An isoleucine on a loop, flanked by a tyrosine and a lysine, is the landmark of this site, and the rest of the surface comes mostly from helices. The target is an antitoxin SocA-like Panacea domain-containing protein from Methanosarcinales, and the binder is a 77-residue minibinder.

The target sequence, which may be a single domain of the protein: MTQKEVLCKVLDVIGLGKPNMSQFDRRIQYQKIIYLLQSSGISLGYGFNWYIKGPYSSPLAHVLYEIDDAVYEENKNLVFIDNERIVKELNDFRNKLGDDINNVNYLEVLASLHYINKANFSGKGRFPDLRRRLLEAKPVLNEIDNIESLIKKAYDHLSKFN

The starting binder: MSFRLLAQLIVEKAMNEWLELIDTAEEFDRAQREIQKIYEEAMAEKEGMTLEEFAKKLKKRLEEFNERFLEEKAAKQ

The two are predicted to dock like this:
């Protein structure tokens, strides 16, 4: 199975549907969700690097742009080897995010905080240090009205994506 | 206002404006890489500049990339 075939199935199970690459928020959404999915233990093989908007994967962007209606519809029903276990893991991941799967500001904060915690604090960062480092690295986040509540929420949920 | 905050505001505005013009993964990936490079170079070169000088230089570099991007896109159509 190719990365493209697997990604179509993943997107279907976690409820994101066919990629919509015409909207900036959706492009950000997919990057952060796949970063968090892989961080939680479901590896699809995408490498992520830090950029201005946080974790980003060029290979993931390329695969997403290749998925048109026909490709998506053909592959969303793909059956994995060990399918029941994999689908359960994807549904468990979906449930970890709940309605927040569509909150792009939260996803950016969560993924960025997760990346900083792993890269700079070995996964053991405490709230004051993680908050400070995040806002020092990305002061533009202060333009988000509820940024403090988003950071606190993200911090409280970091361990769900180990 | 810090240099980092100003740079991030300028770059995010440029990214938002360009995304309406991007049609392919190669275009998106190129824009991300070039914007990141321009940002990092500006931050490395900021010593001795006022915020105004820094902003003008950063905006000019982003505009030069945008012009080249649009010329290349038009040539492929």

All structures and binding outcomes here are computed predictions, not measurements. Each round tests substitutions in the parent, meaning the best binder so far.

Round 1 makes R4→Y in the binder's first helix and Q32→R in its second. The starting design has no reliable placement on the target, so neither old residue has contacts to report. Predicted affinity is lower. The variant's placement is also uncertain, leaving the result without a structural explanation.

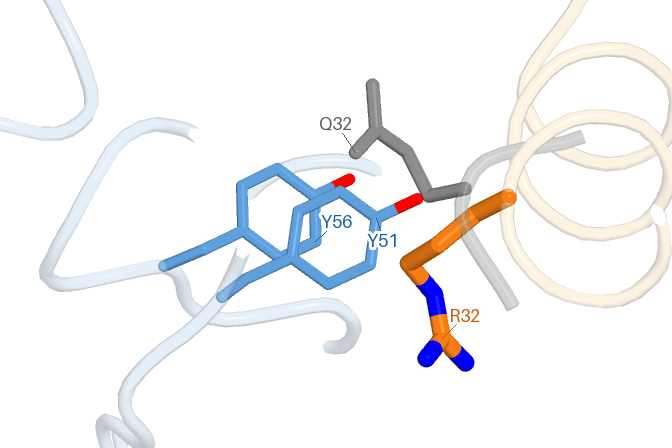
Q32→R beside target Y51 and Y56, with the old side chain in gray, the new one in orange and target residues in blue. Here and below, any dashes link polar atoms that lie close in one sampled model; a bond that most other predictions lack is treated as absent in the text.

Round 2 tries I22→D and T24→L in the loop between those helices, again with no dependable contacts to start from. The pair underperforms in silico. No trustworthy binding mode emerges to suggest why.

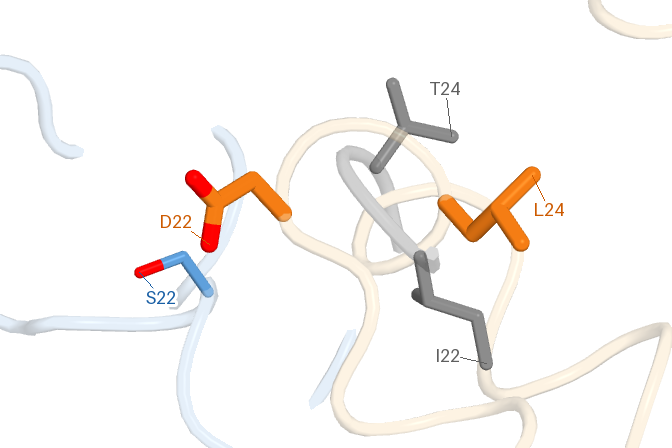
I22→D and T24→L near target S22, with the old binder laid onto the new pose.

Round 3 combines R4→K with A25→G, at the beginning of helix 2, and the old contacts are likewise unknown. The result is a predicted gain, and both substitutions pass into the parent. The complex is now well defined: binder K4 hydrogen-bonds to the backbone of target E136 and rests against P139, while binder G25 grazes target A61, H62 and Y65. Lysine may fit its spot better than arginine, or glycine may allow a closer approach, but the two effects cannot be separated.

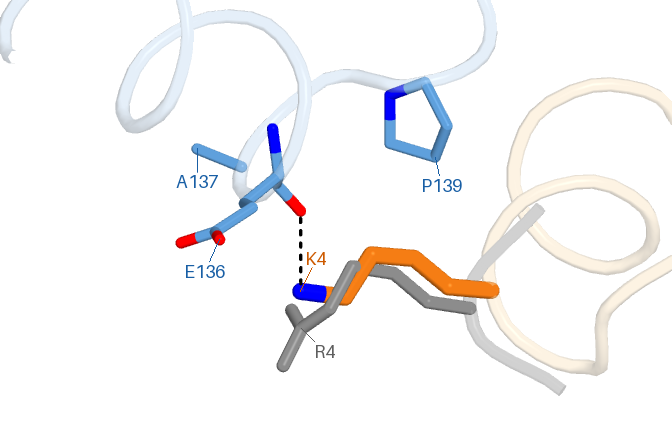
R4→K with target E136, A137 and P139.

Round 4 makes E26→Q and Y39→W in helix 2. In the parent, E26 just reaches target H62, and Y39 lies against target I52, the loop isoleucine. Predicted affinity is much lower. The variant cannot be placed reliably. The larger indole may fit poorly beside I52, though removing the charge at 26 could also matter.

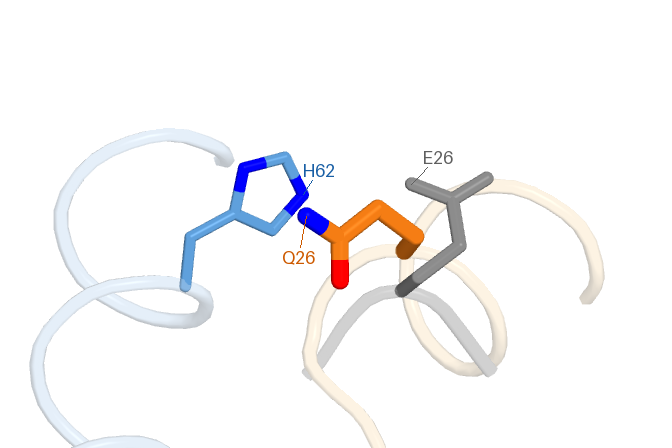
E26→Q next to target H62.

In round 5 the substitutions are T24→V and R33→W. The loop threonine brushes target Y65, and the helix 2 arginine makes slight contact with target Y51 and S58. A large predicted loss follows. With the binding mode uncertain again, contacts cannot tell us which hydrophobic replacement is responsible.

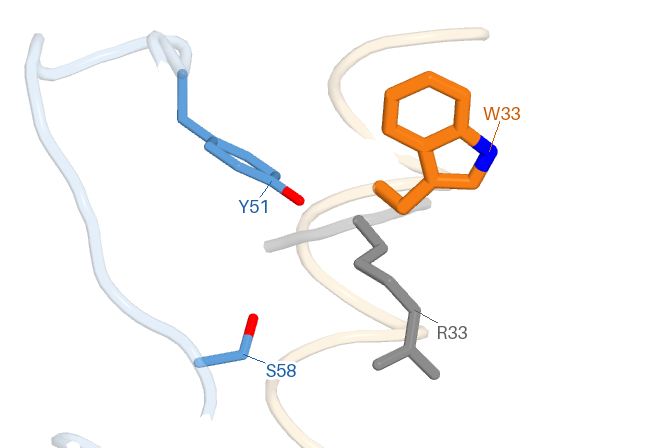
R33→W with target Y51 and S58.

Round 6 pairs Q8→F with G25→I. Q8, in helix 1, nestles among target I52, K138, P139 and V140 and hydrogen-bonds to the backbone of A137 and V140, while G25 skims target A61, H62 and Y65. The variant underperforms badly in silico. It has no dependable pose, but phenylalanine cannot make the amide's hydrogen bonds, and branched isoleucine may sit awkwardly against the target helix.

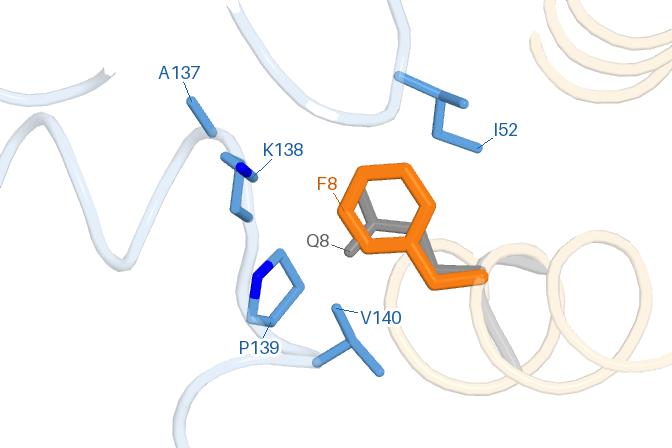
Q8→F among target I52, A137, K138, P139 and V140, with the variant laid onto the parent's pose.

Round 7 tests R33→K alone, replacing the arginine that lightly meets target Y51 and S58. Predicted affinity is higher, and K33 is carried forward. The lysine lies along Y51 and hydrogen-bonds to S58. Since the charge is unchanged, the likely reason is shape: a slim chain ending in an amine may settle where a broad guanidinium does not.

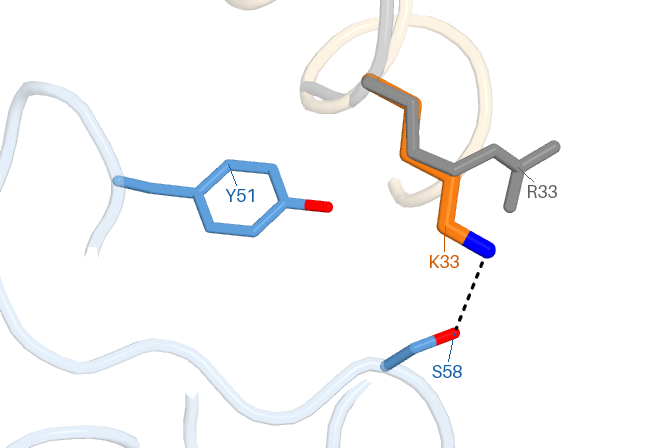
R33→K beside target Y51 and S58.

Round 8 brings E12→W together with G25→E. In helix 1, E12 contacts target V140 and forms a salt bridge with K53, although it also sits near the like charge of target E108. G25 has only its glancing contacts. The predicted loss is large, and no reliable complex remains. Tryptophan cannot keep the salt bridge, which may outweigh any relief from repulsion, but the new acid at 25 could contribute too.

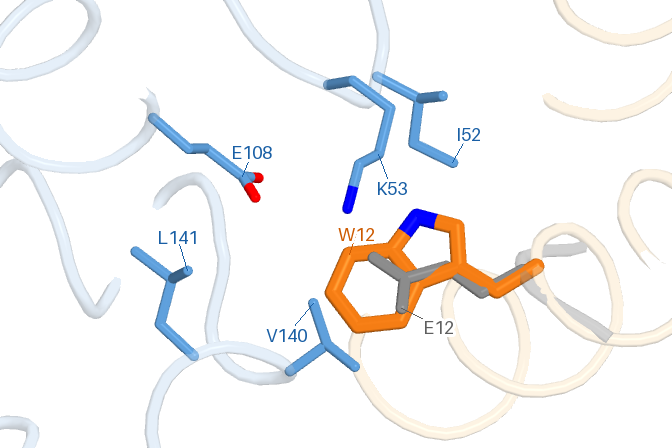
E12→W with target I52, K53, E108, V140 and L141, the variant laid onto the parent's pose.

Round 9 makes K4→Q and D23→K. K4 holds the backbone of target E136 and touches P139, while D23, in the loop, grazes target Y65. Predicted affinity falls. Q4 keeps the lysine's contacts and adds a hydrogen bond to the A137 backbone, and K23 still grazes Y65, so the local contacts do not explain the result. The cost may lie farther away, where binder Q8 loses target I52 and binder M15 loses both I52 and K53.

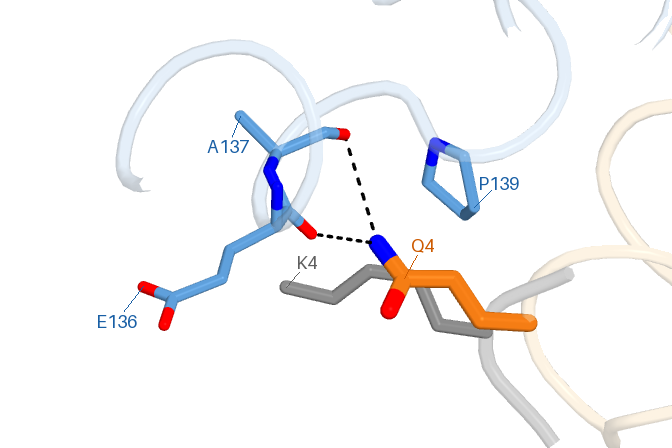
K4→Q near target E136, A137 and P139.

Round 10 tests Q32→Y, at a helix 2 position where glutamine leans on target Y56. The variant outperforms the parent in silico and replaces it. Y32 keeps Y56 and also reaches target F24, I28, Y51 and K53. Binder F28 gains contact with target F24, although binder M15 lets go of K53. The ring probably fills a largely aromatic hollow that glutamine leaves partly empty.

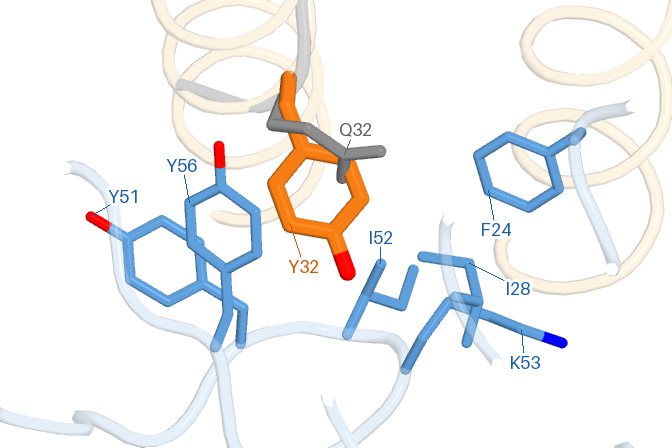
Q32→Y among target F24, I28, Y51, I52, K53 and Y56.

Round 11 combines E26→Y, at the edge of target H62, with Y39→V, where the old ring covers target I52. This gives a predicted loss. Y26 makes no more of H62 than glutamate does, and V39 hardly reaches I52. Binder Y32 gains a hydrogen bond to the target K53 backbone but loses F24, and binder E12 no longer packs against K53 or V140. Valine may be too short, though its effect is not isolated.

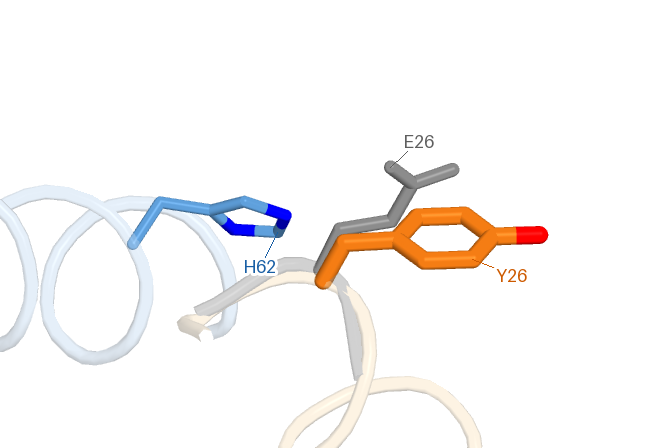
E26→Y beside target H62.

In round 12, K4→A replaces the side chain that meets target E136 and P139, and E20→K reverses a helix 1 charge with no steady target partner. Predicted affinity is lower. A4 has no hydrogen bond and only brushes P139, K20 makes faint contact with target R27, and binder F28 loses target A61. Shortening the lysine is a plausible cause, but the charge reversal may share in it.

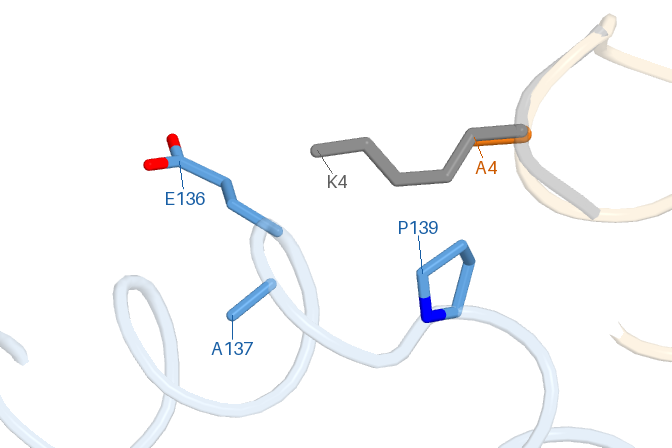
K4→A with target E136, A137 and P139.

Round 13 makes T24→L and G25→H. Both old residues skim target Y65, and glycine also skims A61 and H62. The pair underperforms in silico. L24 remains marginal, whereas H25 settles against target M21 and Y65, so a larger residue can be accommodated here. Contacts shift elsewhere: binder L9 gains target E143, M15 regains target K53, and the I22 backbone hydrogen-bonds to target R27. Meanwhile binder E12, I22 and F28 lose their packing against target K53, Y65 and A61, respectively. The new contacts seem to be worth less than those they displace.

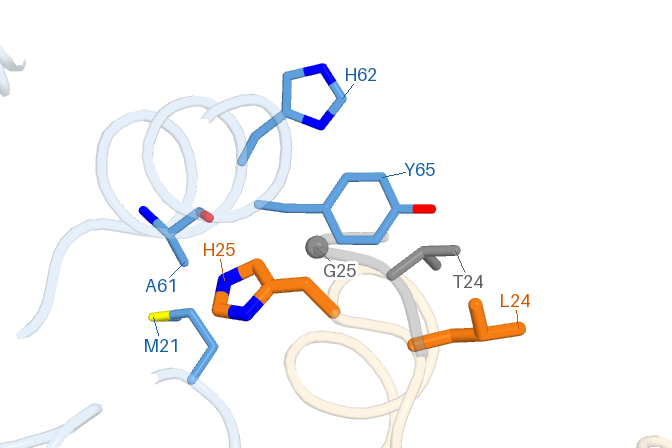
G25→H and T24→L with target M21, A61, H62 and Y65.

Round 14 tests M15→G in helix 1, where methionine spans target F24 and I52. The outcome is a large predicted loss. Glycine makes no lasting contact, binder E12 loses its packing against target K53 and V140, and binder Y32 loses F24. The substitution probably leaves a gap in the hydrophobic interface, and it may also loosen the helix.

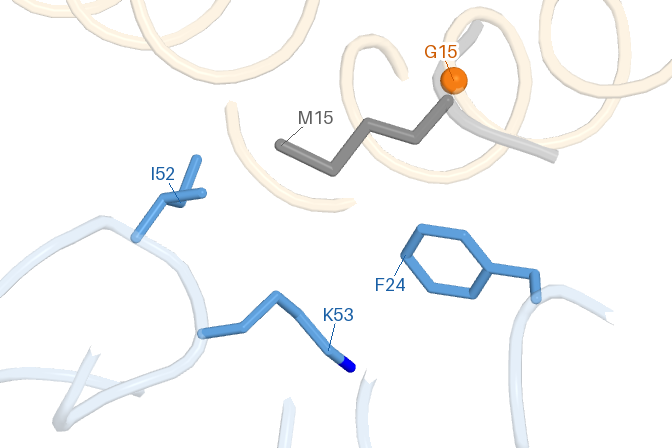
M15→G near target F24, I52 and K53.

Round 15 turns to D29→I in helix 2. The aspartate hydrogen-bonds to target Y56 and S58 and sits against S58 and H62. Predicted affinity drops sharply. Isoleucine contacts target A61 and H62 but makes neither hydrogen bond. Binder Y32 also loses target I28 and K53, and binder K33 loses Y51. By accepting bonds from the target's hydroxyl-bearing residues, aspartate probably holds this stretch of helix in register.

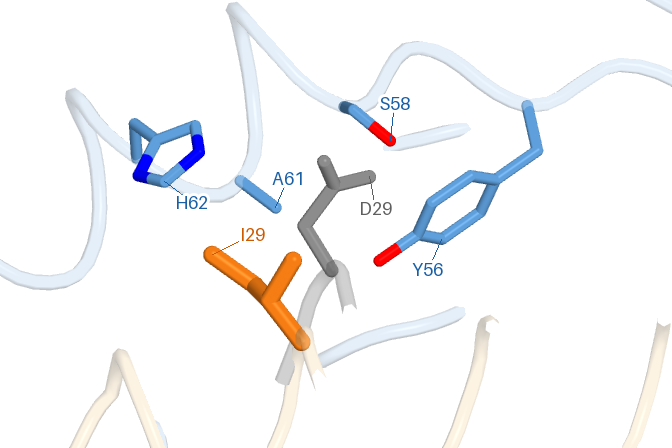
D29→I with target Y56, S58, A61 and H62.

Round 16 makes M15→L, again replacing the methionine between target F24 and I52. Predicted affinity is about the same, and the parent stays. Leucine keeps F24 but not I52, and binder Y32 adds a hydrogen bond to the target K53 backbone. Read alongside glycine, this suggests that the position needs hydrophobic bulk more than methionine itself.

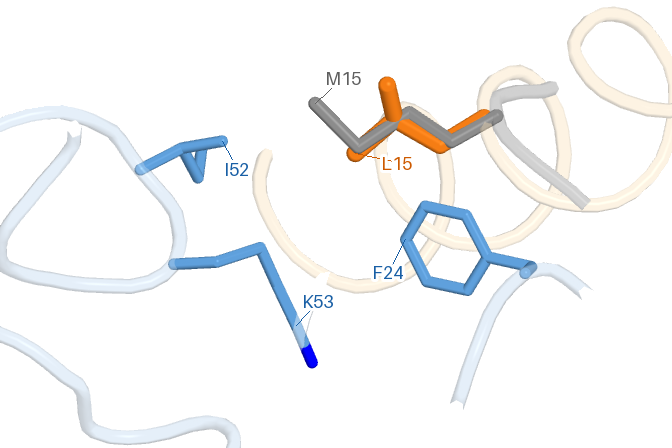
M15→L beside target F24, I52 and K53.

The highest-ranked design in the series is the round 10 variant, carrying R4→K, A25→G, Q32→Y and R33→K. Its interface is modelled with confidence, and its predicted affinity is far higher than that of the start.

Its sequence: MSFKLLAQLIVEKAMNEWLELIDTGEEFDRAYKEIQKIYEEAMAEKEGMTLEEFAKKLKKRLEEFNERFLEEKAAKQ

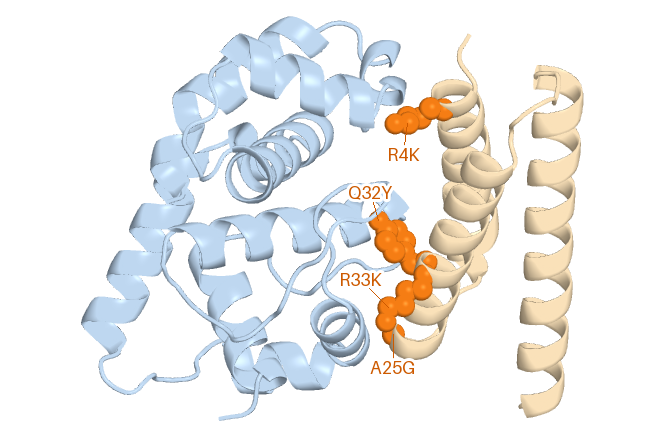
The whole final complex, with the target in pale blue, the binder in pale orange and side chains that differ from the start as orange spheres.

Against this target, the predictions favor a hydrophobic and aromatic center held in place by specific polar contacts. On the binder, that means tyrosine at 32 among target F24, Y51 and Y56, and methionine or leucine at 15 against F24. Binder Y39 covers target I52, with support from paired substitutions only. Binder L5, L9, V11, L19, I22, F28 and Q36 complete the modelled interface, but none is tested alone.

Among the polar positions, the clearest preferences are for aspartate at 29, bonded to target Y56 and S58, and lysine over arginine at 33. Paired substitutions give more tentative support to lysine at 4 and glutamine at 8, which engage the target backbone between E136 and V140, to glutamate at 12 opposite target K53, and to glycine at 25. The predictions disfavor stripping the side chain from 15 or trading these polar partners for hydrophobic bulk, and they show no benefit from the variants that alter the lightly touching positions 23, 24 and 26.